The binder in these designs covers a mostly helical patch of tryptophan--tRNA ligase from Euteleostomi. The surface mixes nonpolar and charged side chains and includes a short loop between two helices.

Target sequence: MSKSDPQRLATVNIADSPDEIVLKFRKAVTDFTSEVTYDPAARPGVSNLVSIHAAVTGLSIKEVLHQATGLDTAHYKMVVAESVIQKFAPIRNEIKKLQEDKSHLIKVLEDGAEKAKELAAPIYREIRRLVGFQ

Starting binder, a 67-residue minibinder: QPLFTEEEAERIRANRDANLEKFRRNGASPERVRRLRAYIRAIEAYAFGEEGGSLEAIREARERFFQ

Backbone model:
């Protein structure tokens, strides 16, 4: 019951498409200040972006801040989204393969059911013939 | 569905131009300003769905800016 908007923004799903990831980062709450800095107490929104960027790249906070040189927060959101997309791309591709395999299994079961009906039809016709001639 | 409205895109472009001007006034060389502009434009091309926009283009422009 006590959900808040930050939980929605923190739930980037591994299977999200690149466009969905960009949209979620576009909606991320930051202040209006353009500079990218790391100060969790004073600037929690942009500092969270820096933390996410470091986590998905393996870079230190210092290295991440260097990579943000010259960017305002609007453009930096897109850089962080890019990093998340690249980190999760192999995982997302594997999930899609598994979903396609599930669809193939369902089709195999449907085809098997149809073949079972084809085998049963001559038997059913023969039963009808025998019953109706007596 | 569109990632950004036309109004959002225009605001982002205006903010980019202001930020580049500040970068220049703070002492950046003309070459560094050109490379930063190219990097930011690559980000925008991908984000706005422009022709030629790609994650690879962003990475390449970033590399040139940080050389």
């Amino acid at each position: 019951m006590s959900k808040s908007d930050p939980q929605r923004l923190a739930t980037v799903n591994i299977a999200d498409s690149p466009d969905e990831i960009v949209l979620k980062f576009r909606k991320a709450v930051t202040d209006f200040t353009s500079e990218v800095t790391y100060d969790p107490a004073a600037r929690p929104g942009v500092s969270n972006l820096v933390s996410i960027h470091a986590a998905v790249t393996g870079l230190s906070i210092k290295e991440v801040l260097h990579q943000a040189t010259g960017l305002d927060t609007a453009h930096y959101k897109m850089v962080v989204a890019e990093s998340v997309i690249q980190k999760f791309a192999p995982i997302r591709n594997e999930i899609k393969k598994l979903q396609e395999d599930k669809s193939h299994l369902i089709k195999v079961l449907e085809d098997g059911a149809e073949k079972a009906k084809e085998l049963a039809a001559p038997i059913y016709r023969e039963i009808r013939r025998l019953v109706g001639f007596q | 569905q569109p990632l950004f409205t036309e109004e959002e895109a225009e605001r982002i472009r205006a903010n980019r131009d202001a930020n580049l001007e500040k970068f220049r006034r703070n002492g950046a060389s003309p070459e560094r300003v050109r490379r930063l502009r190219a990097y930011i434009r690559a980000i925008e091309a991908y984000a706005f769905g422009e022709e030629g926009g790609s994650l690879e283009a962003i990475r390449e422009a970033r590399e040139r800016f940080f050389q």

All structures and outcomes here come from computational prediction, not measurement, and real binding may differ. Every mutation is in the binder and is made on the running best, initially the starting design.

## Design 1: positions 40 and 66

The mutations are I to M at position 40 and F to H at position 66. I40, in helix 2, packs against target L71 and H75, while F66, in helix 3, lies against target H66, Q67 and T69. What does the pair do?

Prediction: Affinity is higher, and this becomes the running best. M40 keeps the same partners, and binder H66 narrows its contact to target Q67, hydrogen bonding to its backbone. Flexible methionine may fit better, or the new bond may help; this design cannot separate them.

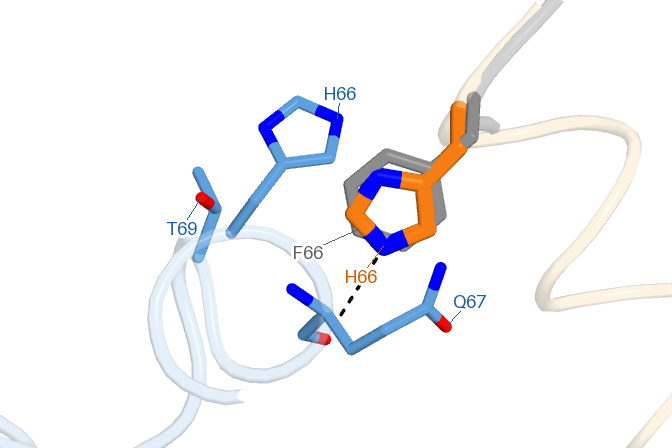
F to H at position 66 beside target H66, Q67 and T69, with the old side chain gray, the new one orange and target residues blue. Dashes in these pictures mark polar contacts in a single prediction; the text counts only contacts that most of the models share.

## Design 2: position 62

R62, in helix 3, forms a salt bridge with target E82. What follows from R to N at position 62?

Prediction: A large loss. N62 makes no lasting contact with the target, and binder N19 loses its hydrogen bond to the target's G70 backbone. Asparagine is short and neutral, so it probably cannot replace arginine's reach or charge.

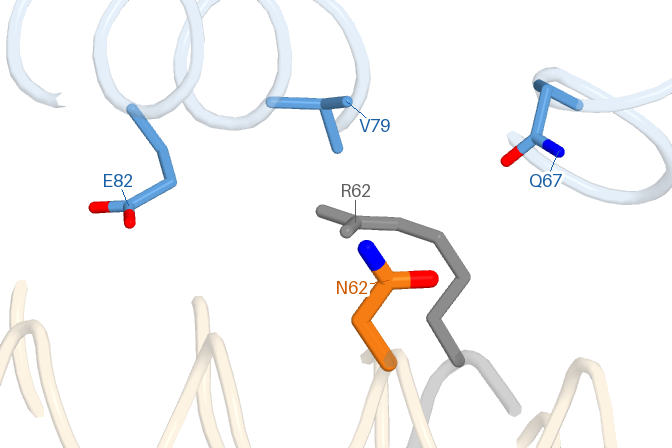
R to N at position 62, with target Q67, V79 and E82.

## Design 3: position 46

Y46, in helix 2, only grazes target P18, V22 and I85. How does Y to H at position 46 fare?

Prediction: Affinity is about the same, and the mutation is not kept. H46 packs against target E82 and hydrogen bonds to it, but binder I58 loses contact with E82 and M40 with target L71. The changes may cancel.

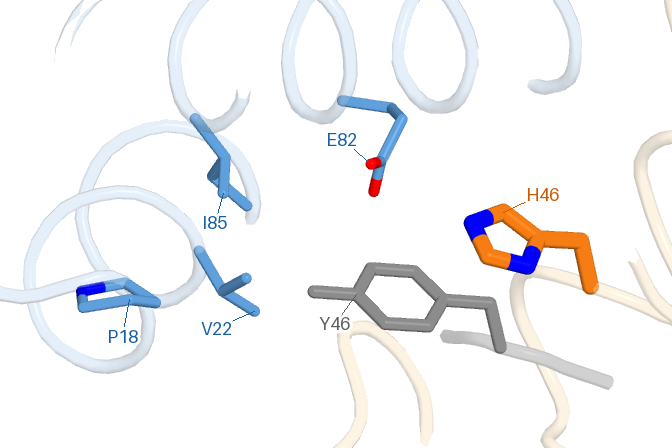
Y to H at position 46, with target P18, V22, E82 and I85.

## Design 4: position 19

Binder N19, in helix 1, hydrogen bonds to the backbone of target G70 and rests against D72. What happens with N to S at position 19?

Prediction: A gain, making this the running best. S19 only brushes target G70 and D72 here, while binder I12 picks up contact with target H75 and R16 loses it. A smaller side chain may let helix 1 settle more comfortably, though the contacts give no clear explanation.

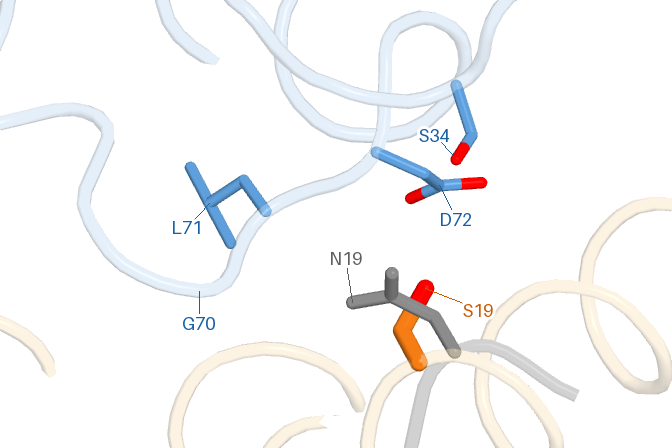
N to S at position 19, with target S34, G70, L71 and D72.

## Design 5: position 12

I12, also in helix 1, packs against target H75. What comes of I to M at position 12?

Prediction: This design is superior by the score and becomes the running best. M12 touches target A74 as well as H75. Methionine is longer and unbranched, which probably lets it spread nonpolar contact over more of the target helix. In this model, binder S19 also hydrogen bonds to target D72.

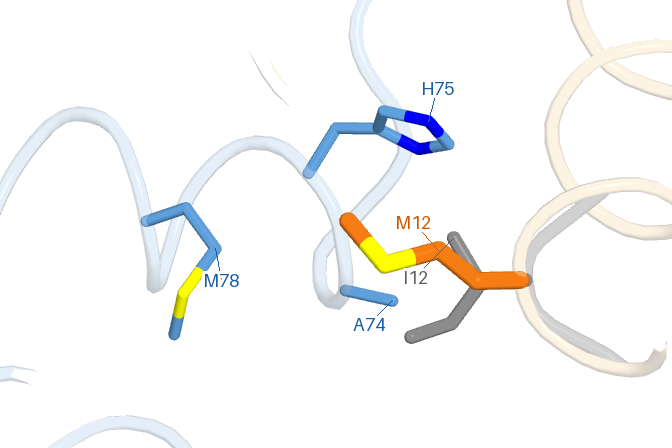
I to M at position 12, with target A74, H75 and M78.

## Design 6: position 55

L55, in helix 3, sits against target E82 and I85. How does the interface respond to L to Y at position 55?

Prediction: Affinity is lower. Y55 keeps target E82 but trades nonpolar I85 for polar Q86. Binder I58 loses contact with E82, and the bond from S19 to target D72 disappears. The larger ring may shift the binder away from a better fit.

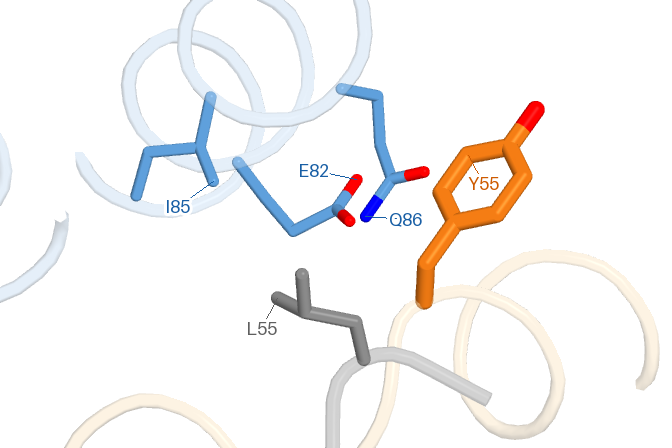
L to Y at position 55, with target E82, I85 and Q86.

## Design 7: position 44

E44, in helix 2, both packs against target H75 and hydrogen bonds to it. What is the effect of E to L at position 44?

Prediction: The loss is large. L44 still touches H75, but its side chain cannot hydrogen bond, and the other contacts hold. This suggests that the histidine needs a polar partner as well as nonpolar cover.

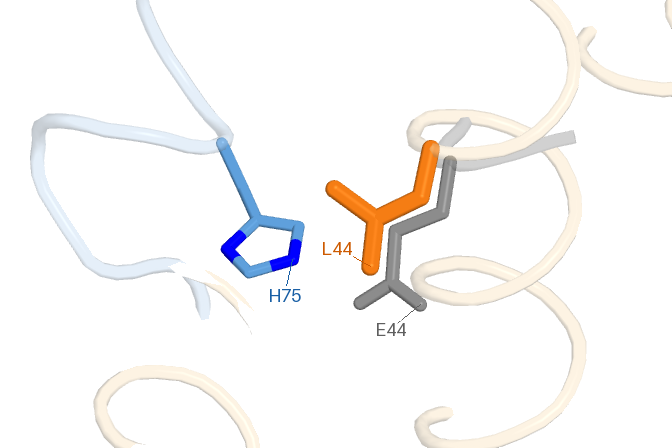
E to L at position 44, with target H75.

## Design 8: position 15

N15, in helix 1, makes only glancing contact with target D72 and A74. Does N to H at position 15 change the outcome?

Prediction: The design is level by the score and is not carried forward. H15 packs against both residues, but extra contact at this spot apparently adds little.

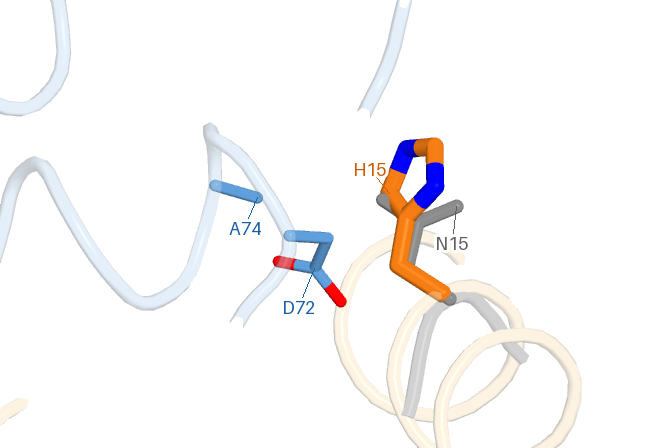
N to H at position 15, with target D72 and A74.

## Design 9: position 16

R16, next along helix 1, lightly touches target D72 and H75. What does R to Y at position 16 bring?

Prediction: Affinity is much lower. Y16 only skims H75, and binder E44 no longer packs against that histidine, though it keeps its hydrogen bond. Arginine's charge may complement acidic D72, or a rigid ring may disturb the arrangement around H75.

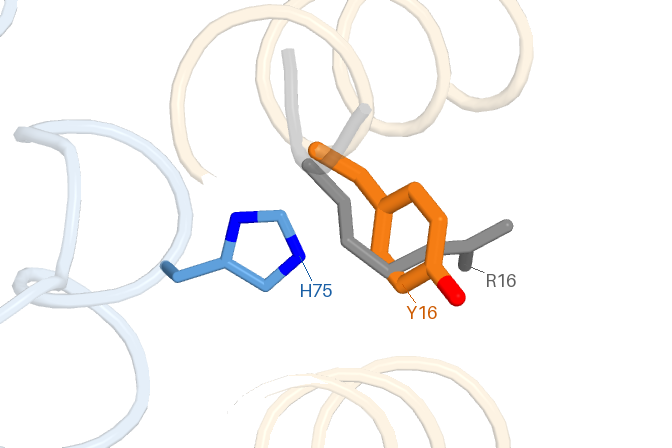
R to Y at position 16, with target H75.

## Design 10: position 66

Binder H66 touches target Q67 and hydrogen bonds to its backbone. What happens when H to F at position 66 restores the starting residue?

Prediction: No appreciable change, so histidine stays. F66 again lies against target H66, Q67 and T69, and broader packing may offset the lost bond. This points to M40 as the likelier source of the predicted gain in design 1, although the background now differs.

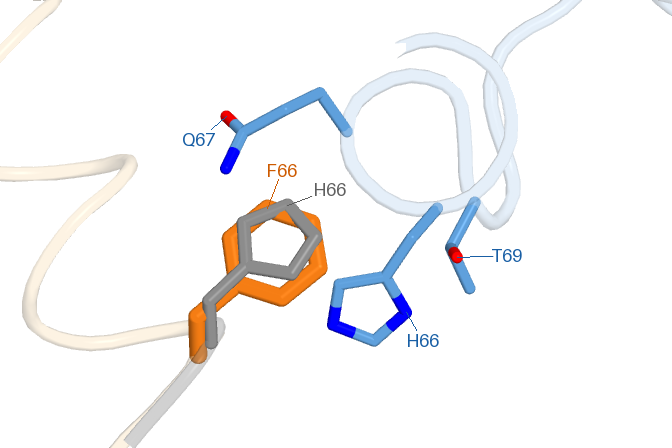
H to F at position 66, with target H66, Q67 and T69.

## Design 11: position 3

L3, in the binder's opening loop, packs against target D19 and V22 and makes a backbone hydrogen bond with target R26. How does L to E at position 3 turn out?

Prediction: Affinity is essentially unchanged, and leucine stays. E3 has no persistent target contact, and binder F4 lets go of target R26 and M78. Binder Y46 and F48 now reach target V22 and R26 respectively, which may compensate.

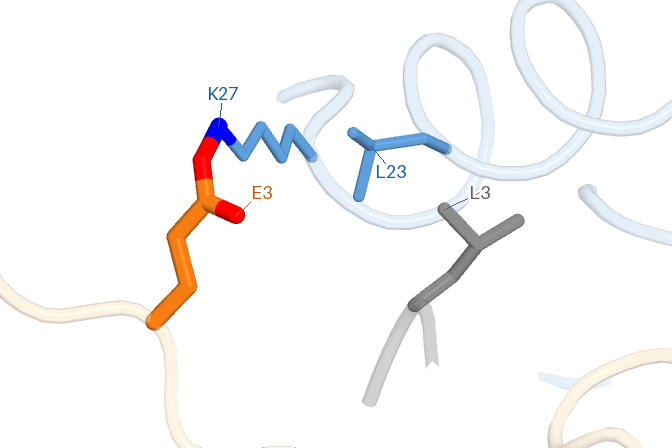
L to E at position 3, with the old binder laid onto the new pose and target L23 and K27 drawn.

## Design 12: positions 40 and 62

This design combines M to Q at position 40 with R to K at position 62. M40 packs against target L71 and H75, and R62 forms the salt bridge with target E82. Where does the combination land?

Prediction: It is inferior by the score. Q40 keeps H75 and hydrogen bonds to the target's G70 backbone, but gives up L71. K62 only grazes target Q67 and E82, so keeping a positive charge does not preserve the bridge. Either mutation could be responsible, though the lost bridge echoes design 2.

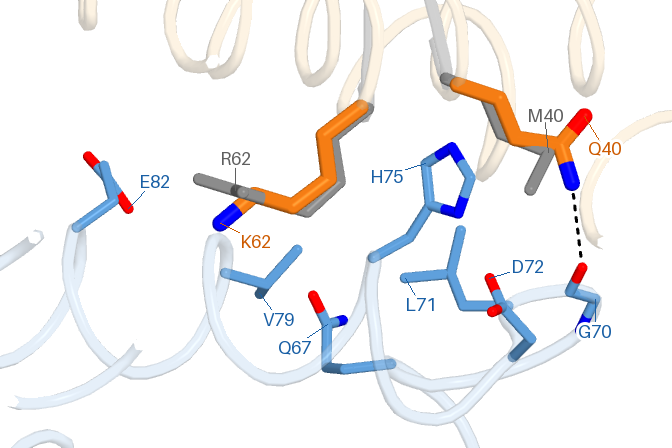
M to Q at position 40 and R to K at position 62, with target Q67, G70, L71, D72, H75, V79 and E82.

## Design 13: position 16

In the running best, R16 has only light contact with target D72 and H75. What about R to H at position 16?

Prediction: A large loss, with the binder in a different pose. H16 lies against target L98, outside the original site. Like tyrosine, histidine replaces a long, flexible cation with a largely neutral ring, so arginine's charge or shape may matter more than its sparse contacts suggest.

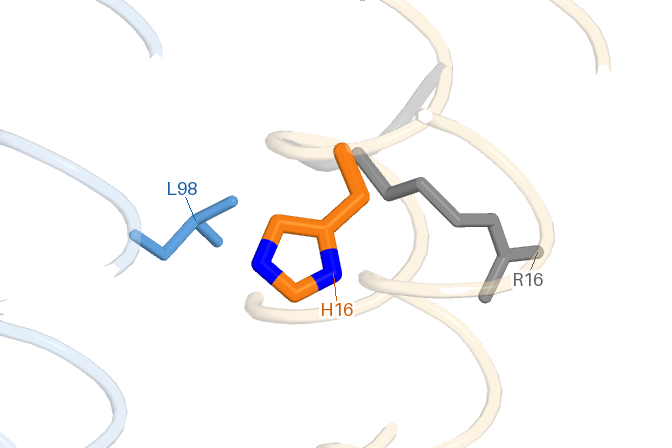
R to H at position 16, with the old binder laid onto the new pose and target L98 drawn.

## Design 14: position 36

L36, in helix 2, rests on G70 in the target loop. What results from L to Y at position 36?

Prediction: Affinity drops. Y36 still covers G70 and adds hydrogen bonds to the target backbone at G70 and L71. However, binder S19 loses its bond to target D72, and binder F23 leaves G70. Tyrosine may crowd its neighbours at a cost the new bonds do not repay.

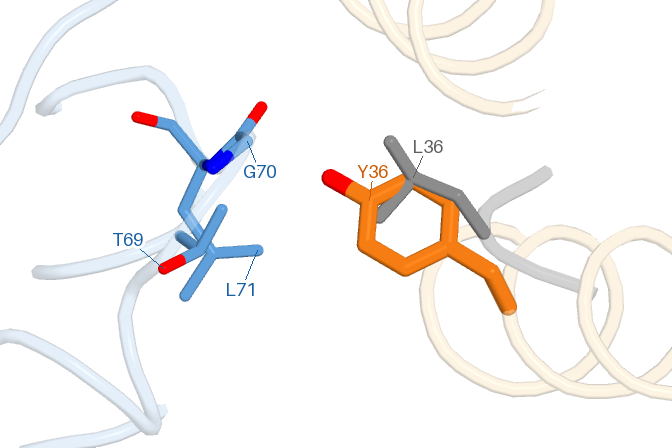
L to Y at position 36, with target T69, G70 and L71.

## Design 15: positions 12 and 39

The mutations are M to Q at position 12 and Y to N at position 39. M12 covers target A74 and H75, and Y39, in helix 2, packs against target L71. How do they fare together?

Prediction: The design is far inferior by the score. Q12 keeps only H75, and N39 scarcely reaches L71. Binder I43 and A47 also lose target V79 and M78 respectively. New polar contacts appear elsewhere, but probably cannot make up for the thinner nonpolar packing. Neither mutation can be singled out.

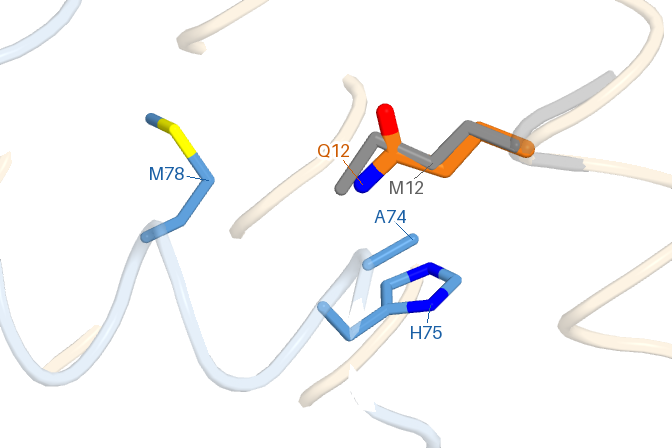
M to Q at position 12, with target A74, H75 and M78.

## Design 16: position 23

Binder F23, in helix 1, touches target G70. What does F to V at position 23 do?

Prediction: Neither a gain nor a loss, and phenylalanine stays. The smaller V23 makes no regular contact with the target. Binder L36 still covers G70, which may make the ring dispensable.

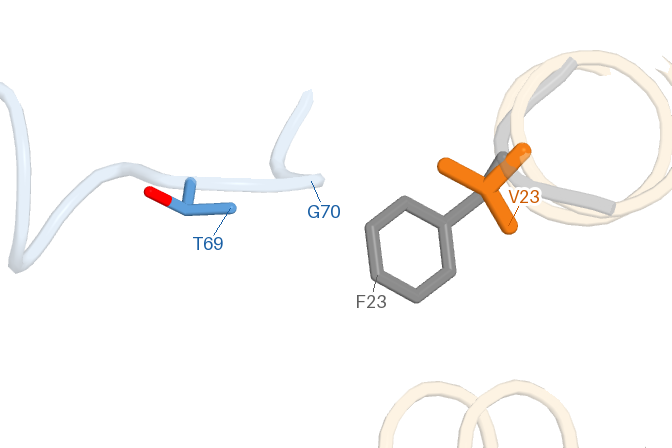
F to V at position 23, with target T69 and G70.

## Design 17: position 59

R59, in helix 3, just brushes target E82. How does R to T at position 59 compare?

Prediction: Affinity holds about steady, and the mutation is not adopted. T59 lightly touches target E82 and Q86. Binder R62 already pairs with E82, so another positive charge nearby seems to contribute little.

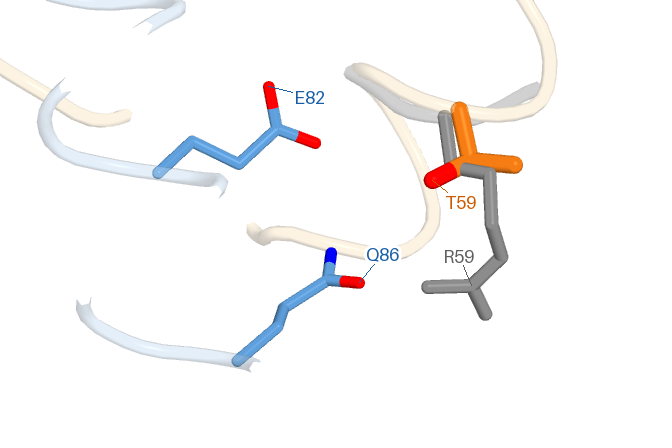
R to T at position 59, with target E82 and Q86.

## Design 18: position 32

R32, in helix 2, makes marginal contact with target T69. What follows from R to N at position 32?

Prediction: The two are comparable by the score, so arginine stays. N32 has no sustained target contact, and binder F23 loses touch with target G70. Both contacts appear to be peripheral.

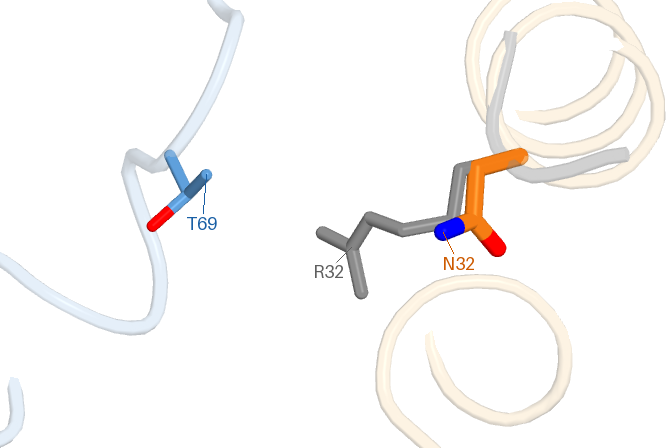
R to N at position 32, with target T69.

## What the target wants

The best design overall is design 5, with far higher predicted affinity than the start and a confidently modelled interface. It carries I to M at position 12, N to S at position 19, I to M at position 40 and F to H at position 66.

Final sequence: QPLFTEEEAERMRANRDASLEKFRRNGASPERVRRLRAYMRAIEAYAFGEEGGSLEAIREARERFHQ

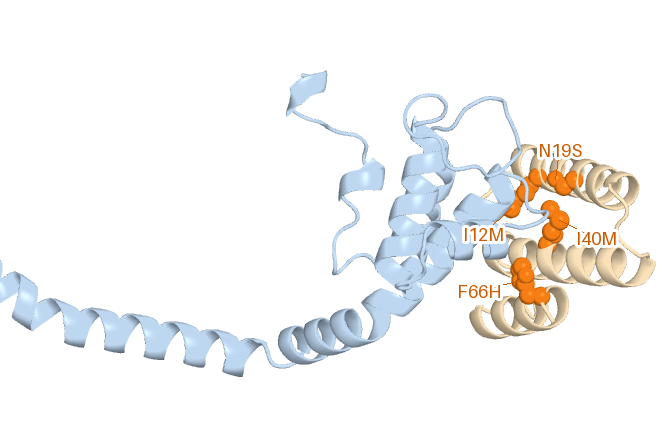
The whole final complex, with the target pale blue, the binder pale orange and side chains that differ from the start as orange spheres.

The predictions favor nonpolar cover over target L71, A74, H75, M78 and V79, supplied by binder M12, Y39, M40, I43 and A47. Methionine is favored over isoleucine at position 12 and probably at 40. Around this core, they favor glutamate at 44 to hydrogen bond with target H75, arginine at 62 to pair with target E82, and arginine at 16 despite its light contacts. Small, polar serine suits position 19 beside the target loop, and leucine suits 36 and 55.

The tested substitutions at binder positions 3, 15, 23, 32, 46, 59 and 66 make little predicted difference. The predictions argue against tyrosine at 36 or 55, rings at 16, removing the polar partners of target H75 and E82, and making positions 12 and 39 both amides. A new hydrogen bond is no guarantee of a predicted gain, especially when it costs existing packing.